The target is a carrier domain-containing protein from Enterobacterales.

Target sequence: MSENLDHFLRSLIDKLTDYDIAELNHDTPLEALELVSLDFVTIKVEAKTVLGIDIDLNALAQSQAETYGDLIRYLQKNVFQGE

Starting minibinder: SIVAKVKKGNVDLVLRIEQEGGDWVLKVNFEAKNDKKAFNDMRDLLNQIAFDGIDVDMVAKADDKTGHDTIKANITLKKKSDAIAMMELLMAYA

All structures and binding outcomes described here are predictions from modelled interfaces, not measurements.

## Mutant 1

Gln48Thr, Ile49Val and Phe51Ser alter the binder's first helix. Gln48 hydrogen-bonds to target Lys44 and the Leu57 backbone, while Ile49 and Phe51 rest against target Val41 and Asn58, respectively. Should these mutations be made, recognition is predicted to deteriorate sharply. No reliable pose emerges, and the three effects cannot be separated.

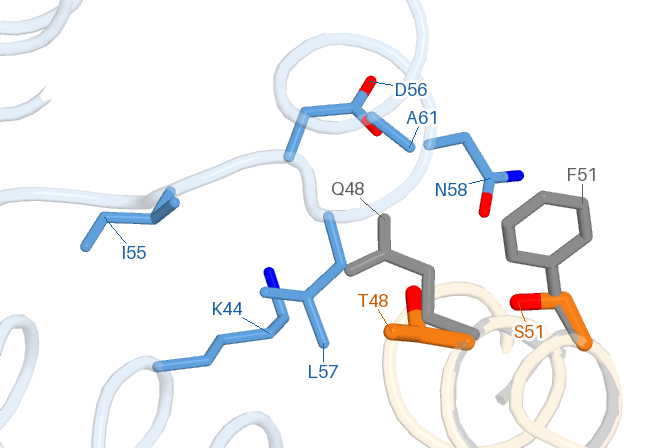
Gln48Thr and Phe51Ser, overlaid on the earlier pose, with old side chains gray, new ones orange, and target residues including Lys44, Leu57 and Asn58 blue. Each close-up shows one of several predicted models, with close polar atoms joined by dashes; the discussion ignores those that don't recur across predictions.

## Mutant 2

Gln48Arg, Asp52Glu and Ile54Val replace the same glutamine and two residues touching target Ser37, to which Asp52 also makes a backbone hydrogen bond. Following these mutations, the binder is expected to bind far less tightly. Its placement is uncertain, so no single contact can be blamed.

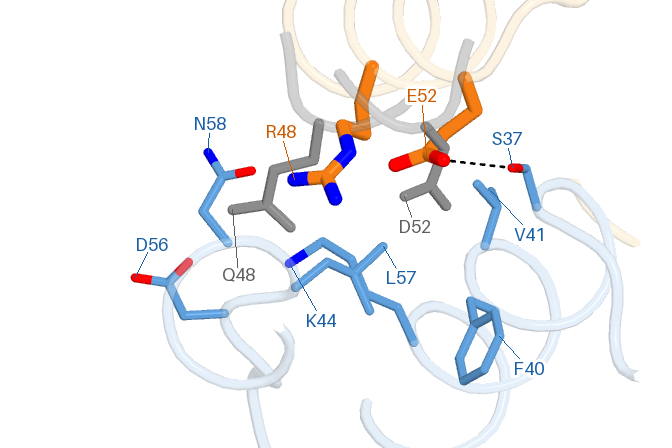
Gln48Arg and Asp52Glu, with target Ser37, Lys44 and Leu57.

## Mutant 3

Leu89Ala shortens a second-helix residue lying against target Thr42 and Val45. This mutant shows a large loss in predicted affinity. No dependable complex results, probably because alanine leaves a nonpolar patch uncovered.

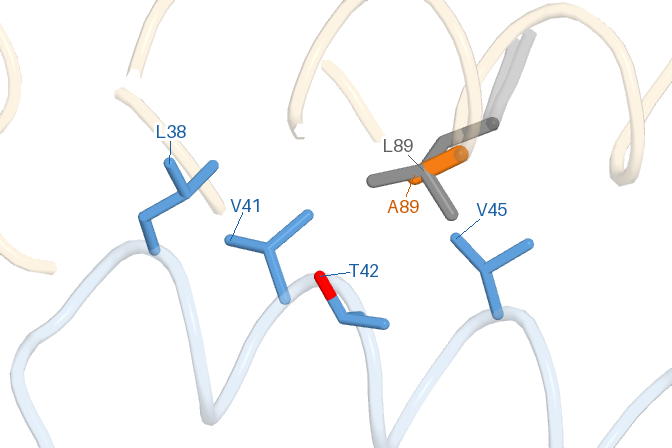
Leu89Ala, with target Val41, Thr42 and Val45.

## Mutant 4

Gln48His, Ile54Lys and Asp82Asn change residues contacting target Lys44, Ser37 and Leu38, respectively. Against the working design, still the starting sequence, the computed outcome is strongly negative. The binding geometry is unresolved, as is each mutation's share of the loss.

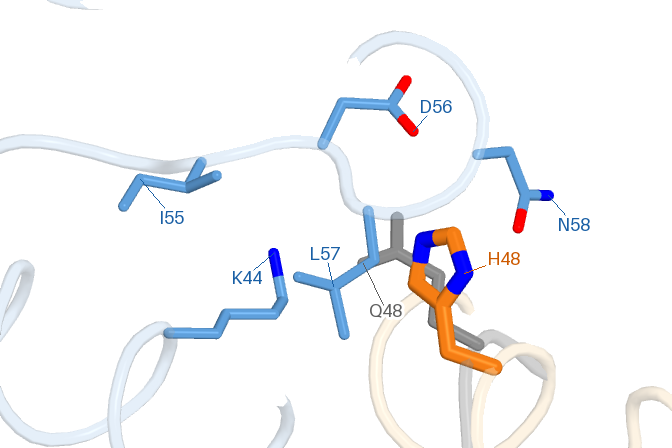
Gln48His, overlaid on the earlier pose, with target Lys44 and Leu57.

## Mutant 5

Leu45Val alters a first-helix residue seated on target Lys44 and Val45. With this mutation, modelled recognition deteriorates greatly. The binder finds no settled position; valine, shorter and less suited to helices, may fail to reach this surface.

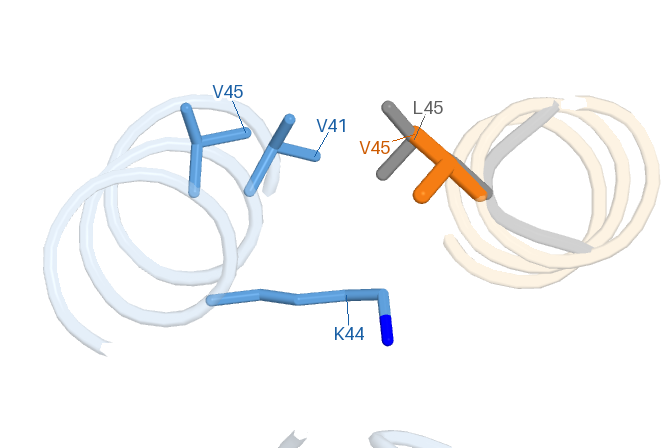
Leu45Val, overlaid on the earlier pose, with target Val41, Lys44 and Val45.

## Mutant 6

Gln48Lys changes only the binder residue that bridges target Lys44 and the Leu57 backbone. The resulting binder is predicted to bind much less tightly. No trustworthy pose is available, but a lysine side chain cannot accept hydrogen bonds as the amide can, and it may repel target Lys44.

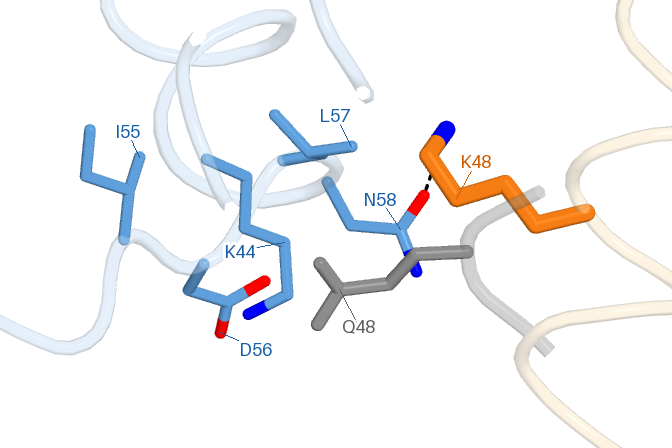
Gln48Lys, with target Lys44, Asp56 and Leu57.

## Mutant 7

Tyr93Phe removes the hydroxyl from a second-helix ring that meets target Val45 and Lys48. The result is a large loss in computed affinity. The pose becomes uncertain, and the original packing contacts do not explain why the hydroxyl should matter so much.

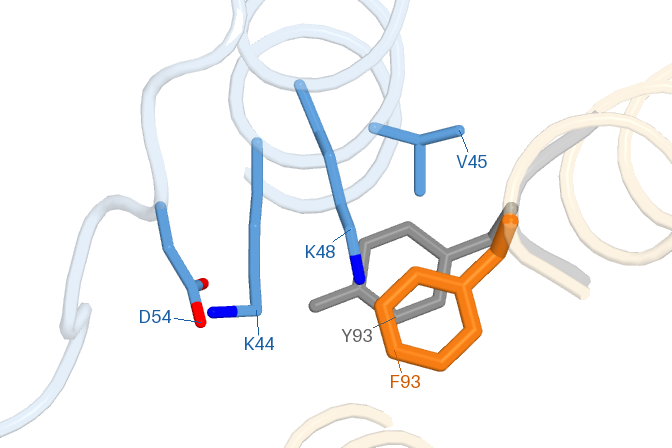
Tyr93Phe, with target Val45, Lys48 and Asp54.

## Mutant 8

Asn10Gly changes a loop residue with no persistent target contact, while Leu45Phe and Tyr93Gln replace two neighbours of target Val45. Relative to the working design, the predicted outcome is strongly negative. Without a reliable pose, crowding by phenylalanine and loss of the tyrosine ring remain only possibilities.

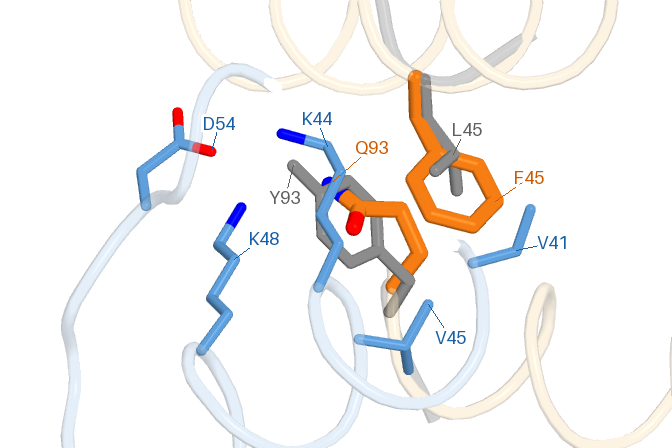
Tyr93Gln and Leu45Phe, overlaid on the earlier pose, with target Lys44, Val45 and Lys48.

## Mutant 9

Tyr93Met substitutes a flexible chain for the ring beside target Val45 and Lys48. Should it be made, recognition is expected to worsen severely. No clear binding mode remains, and together with Tyr93Phe this suggests that hydrophobicity alone is insufficient here.

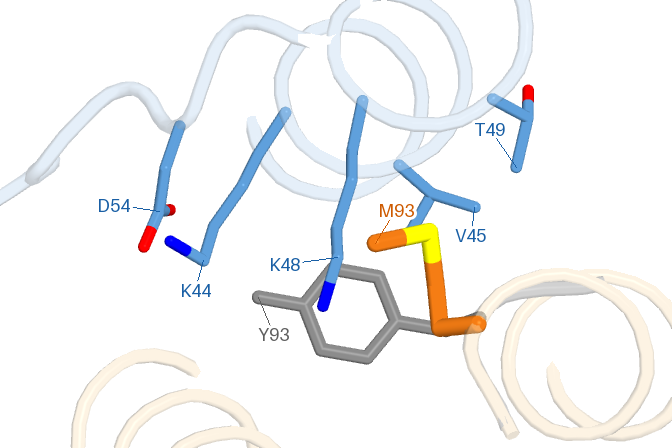
Tyr93Met, overlaid on the earlier pose, with target Val45 and Lys48.

## Mutant 10

Asp82Tyr enlarges a second-helix residue touching target Leu38. Following this mutation, the binder is predicted to bind less tightly, though the drop is smaller than the preceding ones. Its orientation is uncertain; the ring may be too bulky for the site.

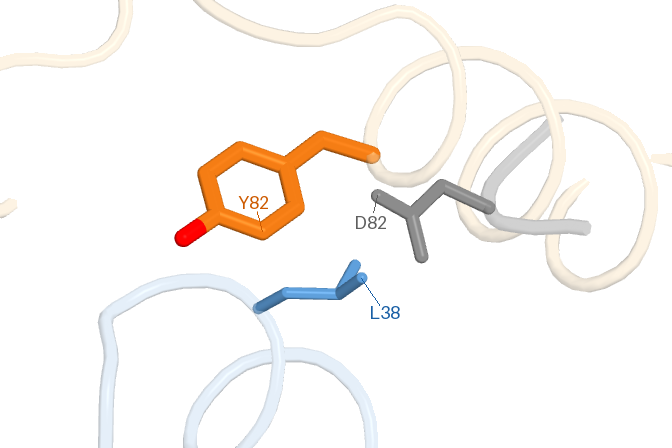
Asp82Tyr, with target Leu38.

## Mutant 11

Leu89Tyr puts an aromatic ring where leucine meets target Thr42 and Val45. This mutant gives a large loss in modelled affinity. No convincing pose survives, and since alanine also fares badly, the site appears to need roughly leucine's size and shape.

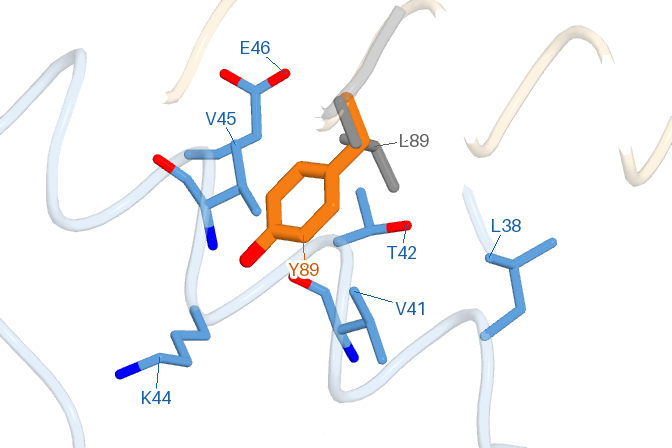
Leu89Tyr, overlaid on the earlier pose, with target Val41, Thr42 and Val45.

## Mutant 12

Ile49Thr makes the first-helix residue facing target Val41 smaller and more polar. The computed outcome is positive for binding, and this mutant becomes the working design. Thr49 retains the contact, and binder Met86 now also reaches target Val41. The smaller side chain may let the second helix settle closer to the target.

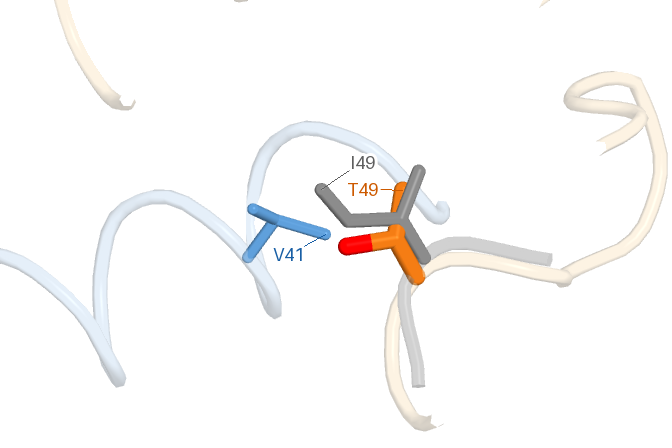
Ile49Thr, with target Val41.

## Mutant 13

Leu45Met, Ala85Ile and Leu89Ser span both helices. Leu45 adjoins target Lys44 and Val45, Ala85 grazes target Leu38, and Leu89 now covers target Val41, Thr42 and Val45. If all three mutations are made, predicted recognition deteriorates sharply. The complex is poorly defined; shrinking Leu89 is a plausible cause, given Leu89Ala, but is not isolated here.

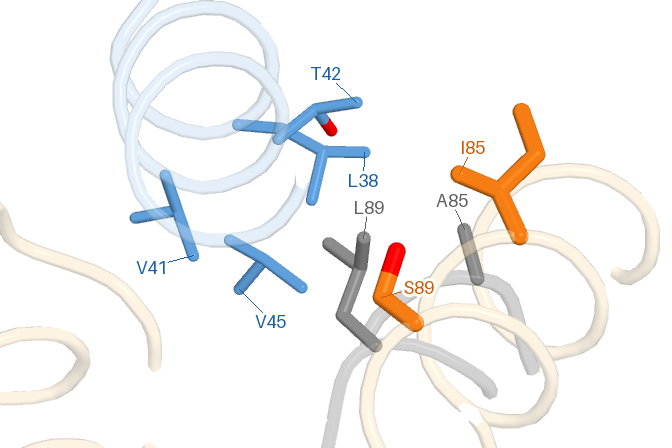
Leu89Ser and Ala85Ile, with target Leu38, Val41, Thr42 and Val45.

## Mutant 14

Ala85His extends the residue that only brushes target Leu38. This binder is expected to bind about as tightly as the working design, which is retained. His85 lies against target Leu38 and Thr42 and hydrogen-bonds to the latter. The cost of stripping water from the polar ring may offset these contacts.

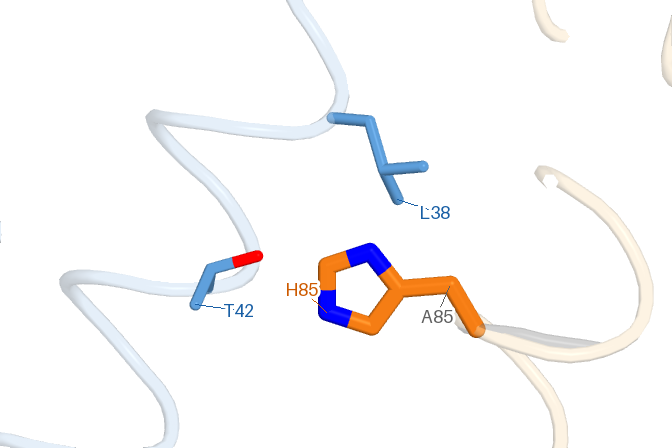
Ala85His, with target Leu38 and Thr42.

## Mutant 15

Ala4Arg and Asn47Glu now accompany Ala85His. Ala4, on the binder's first strand, has no lasting target contact, while first-helix Asn47 and second-helix Ala85 lightly touch target Asn58 and Leu38, respectively. The combination yields a gain in predicted affinity, and all three mutations are carried forward.

His85 again meets target Leu38 and hydrogen-bonds to Thr42, whereas neither Arg4 nor Glu47 steadily engages the target. Because Ala85His alone is neutral, the gain presumably involves at least one of the other mutations, in a way the contacts do not explain.

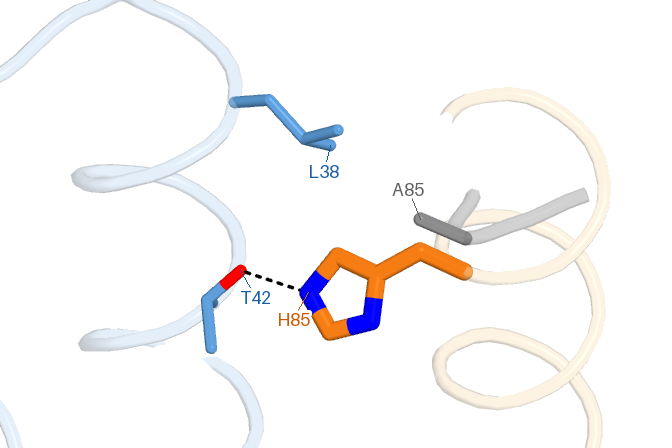
Ala85His within the triple mutant, with target Leu38 and Thr42.

## Mutant 16

Asp52Leu replaces the first-helix acid that touches target Ser37 and forms a backbone hydrogen bond with it. Against the working design, the computed outcome is positive, and the mutation is kept. Leu52 preserves both interactions and adds contacts with target Phe40 and Leu57, although binder Ile54 loses contact with target Leu38. A nonpolar chain probably suits this hydrophobic patch better than a carboxylate does.

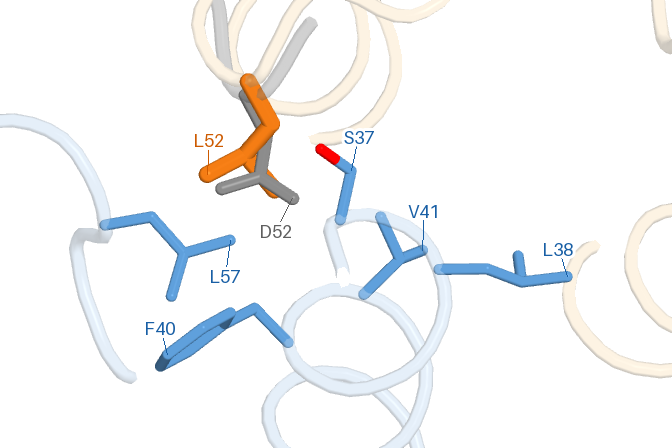
Asp52Leu, with target Ser37, Phe40 and Leu57.

## Mutant 17

Leu52Arg introduces a positive charge where leucine meets target Ser37, Phe40 and Leu57. Should it be made, recognition is predicted to continue essentially unaltered, so leucine stays. Arg52 keeps the backbone hydrogen bond and the packing against target Ser37 and Phe40, but not Leu57. Binder Phe51 now reaches that leucine, and binder Ile54 regains target Leu38. These shifts, with arginine's long aliphatic stem, may compensate.

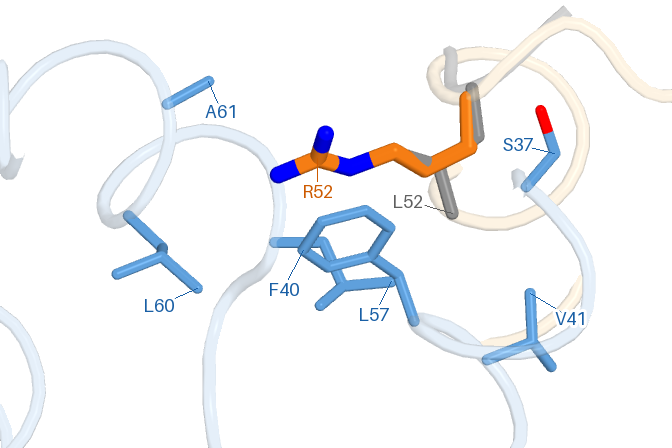
Leu52Arg, with target Ser37, Phe40 and Leu57.

## What the predictions favor

The best design is mutant 16, which carries Ala4Arg, Asn47Glu, Ile49Thr, Asp52Leu and Ala85His and is predicted to bind far better than the starting sequence.

Final sequence: SIVRKVKKGNVDLVLRIEQEGGDWVLKVNFEAKNDKKAFNDMRDLLEQTAFLGIDVDMVAKADDKTGHDTIKANITLKKKSDAIHMMELLMAYA

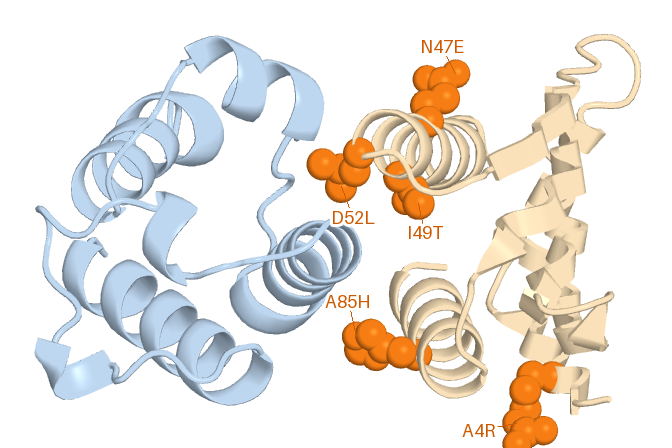
The final complex, with the target pale blue, the binder pale orange, and side chains differing from the start as orange spheres.

The predictions favor a binder whose two helices cover the target surface around Val41, Thr42, Lys44 and Val45. Binder Leu45, Leu89 and Tyr93 supply the central packing, and Gln48 provides a neutral amide for target Lys44 and the Leu57 backbone. Every mutant altering any of these four loses heavily in predicted affinity. Changes to avoid include shortening either leucine, placing tyrosine at 89 or lysine at 48, and exchanging Tyr93 for phenylalanine or methionine.

Around this core, the predictions favor threonine over isoleucine at binder position 49, and leucine or arginine over aspartate at 52, where both reach target Phe40. Aspartate is preferred to tyrosine at binder position 82. His85 adds a hydrogen bond to target Thr42, but predicted binding improves only when binder Arg4 and Glu47 accompany it. Binder Asp41 forms a salt bridge with target Lys48, and binder Phe51 rests on target Asn58 and Ala61, although neither is tested on its own.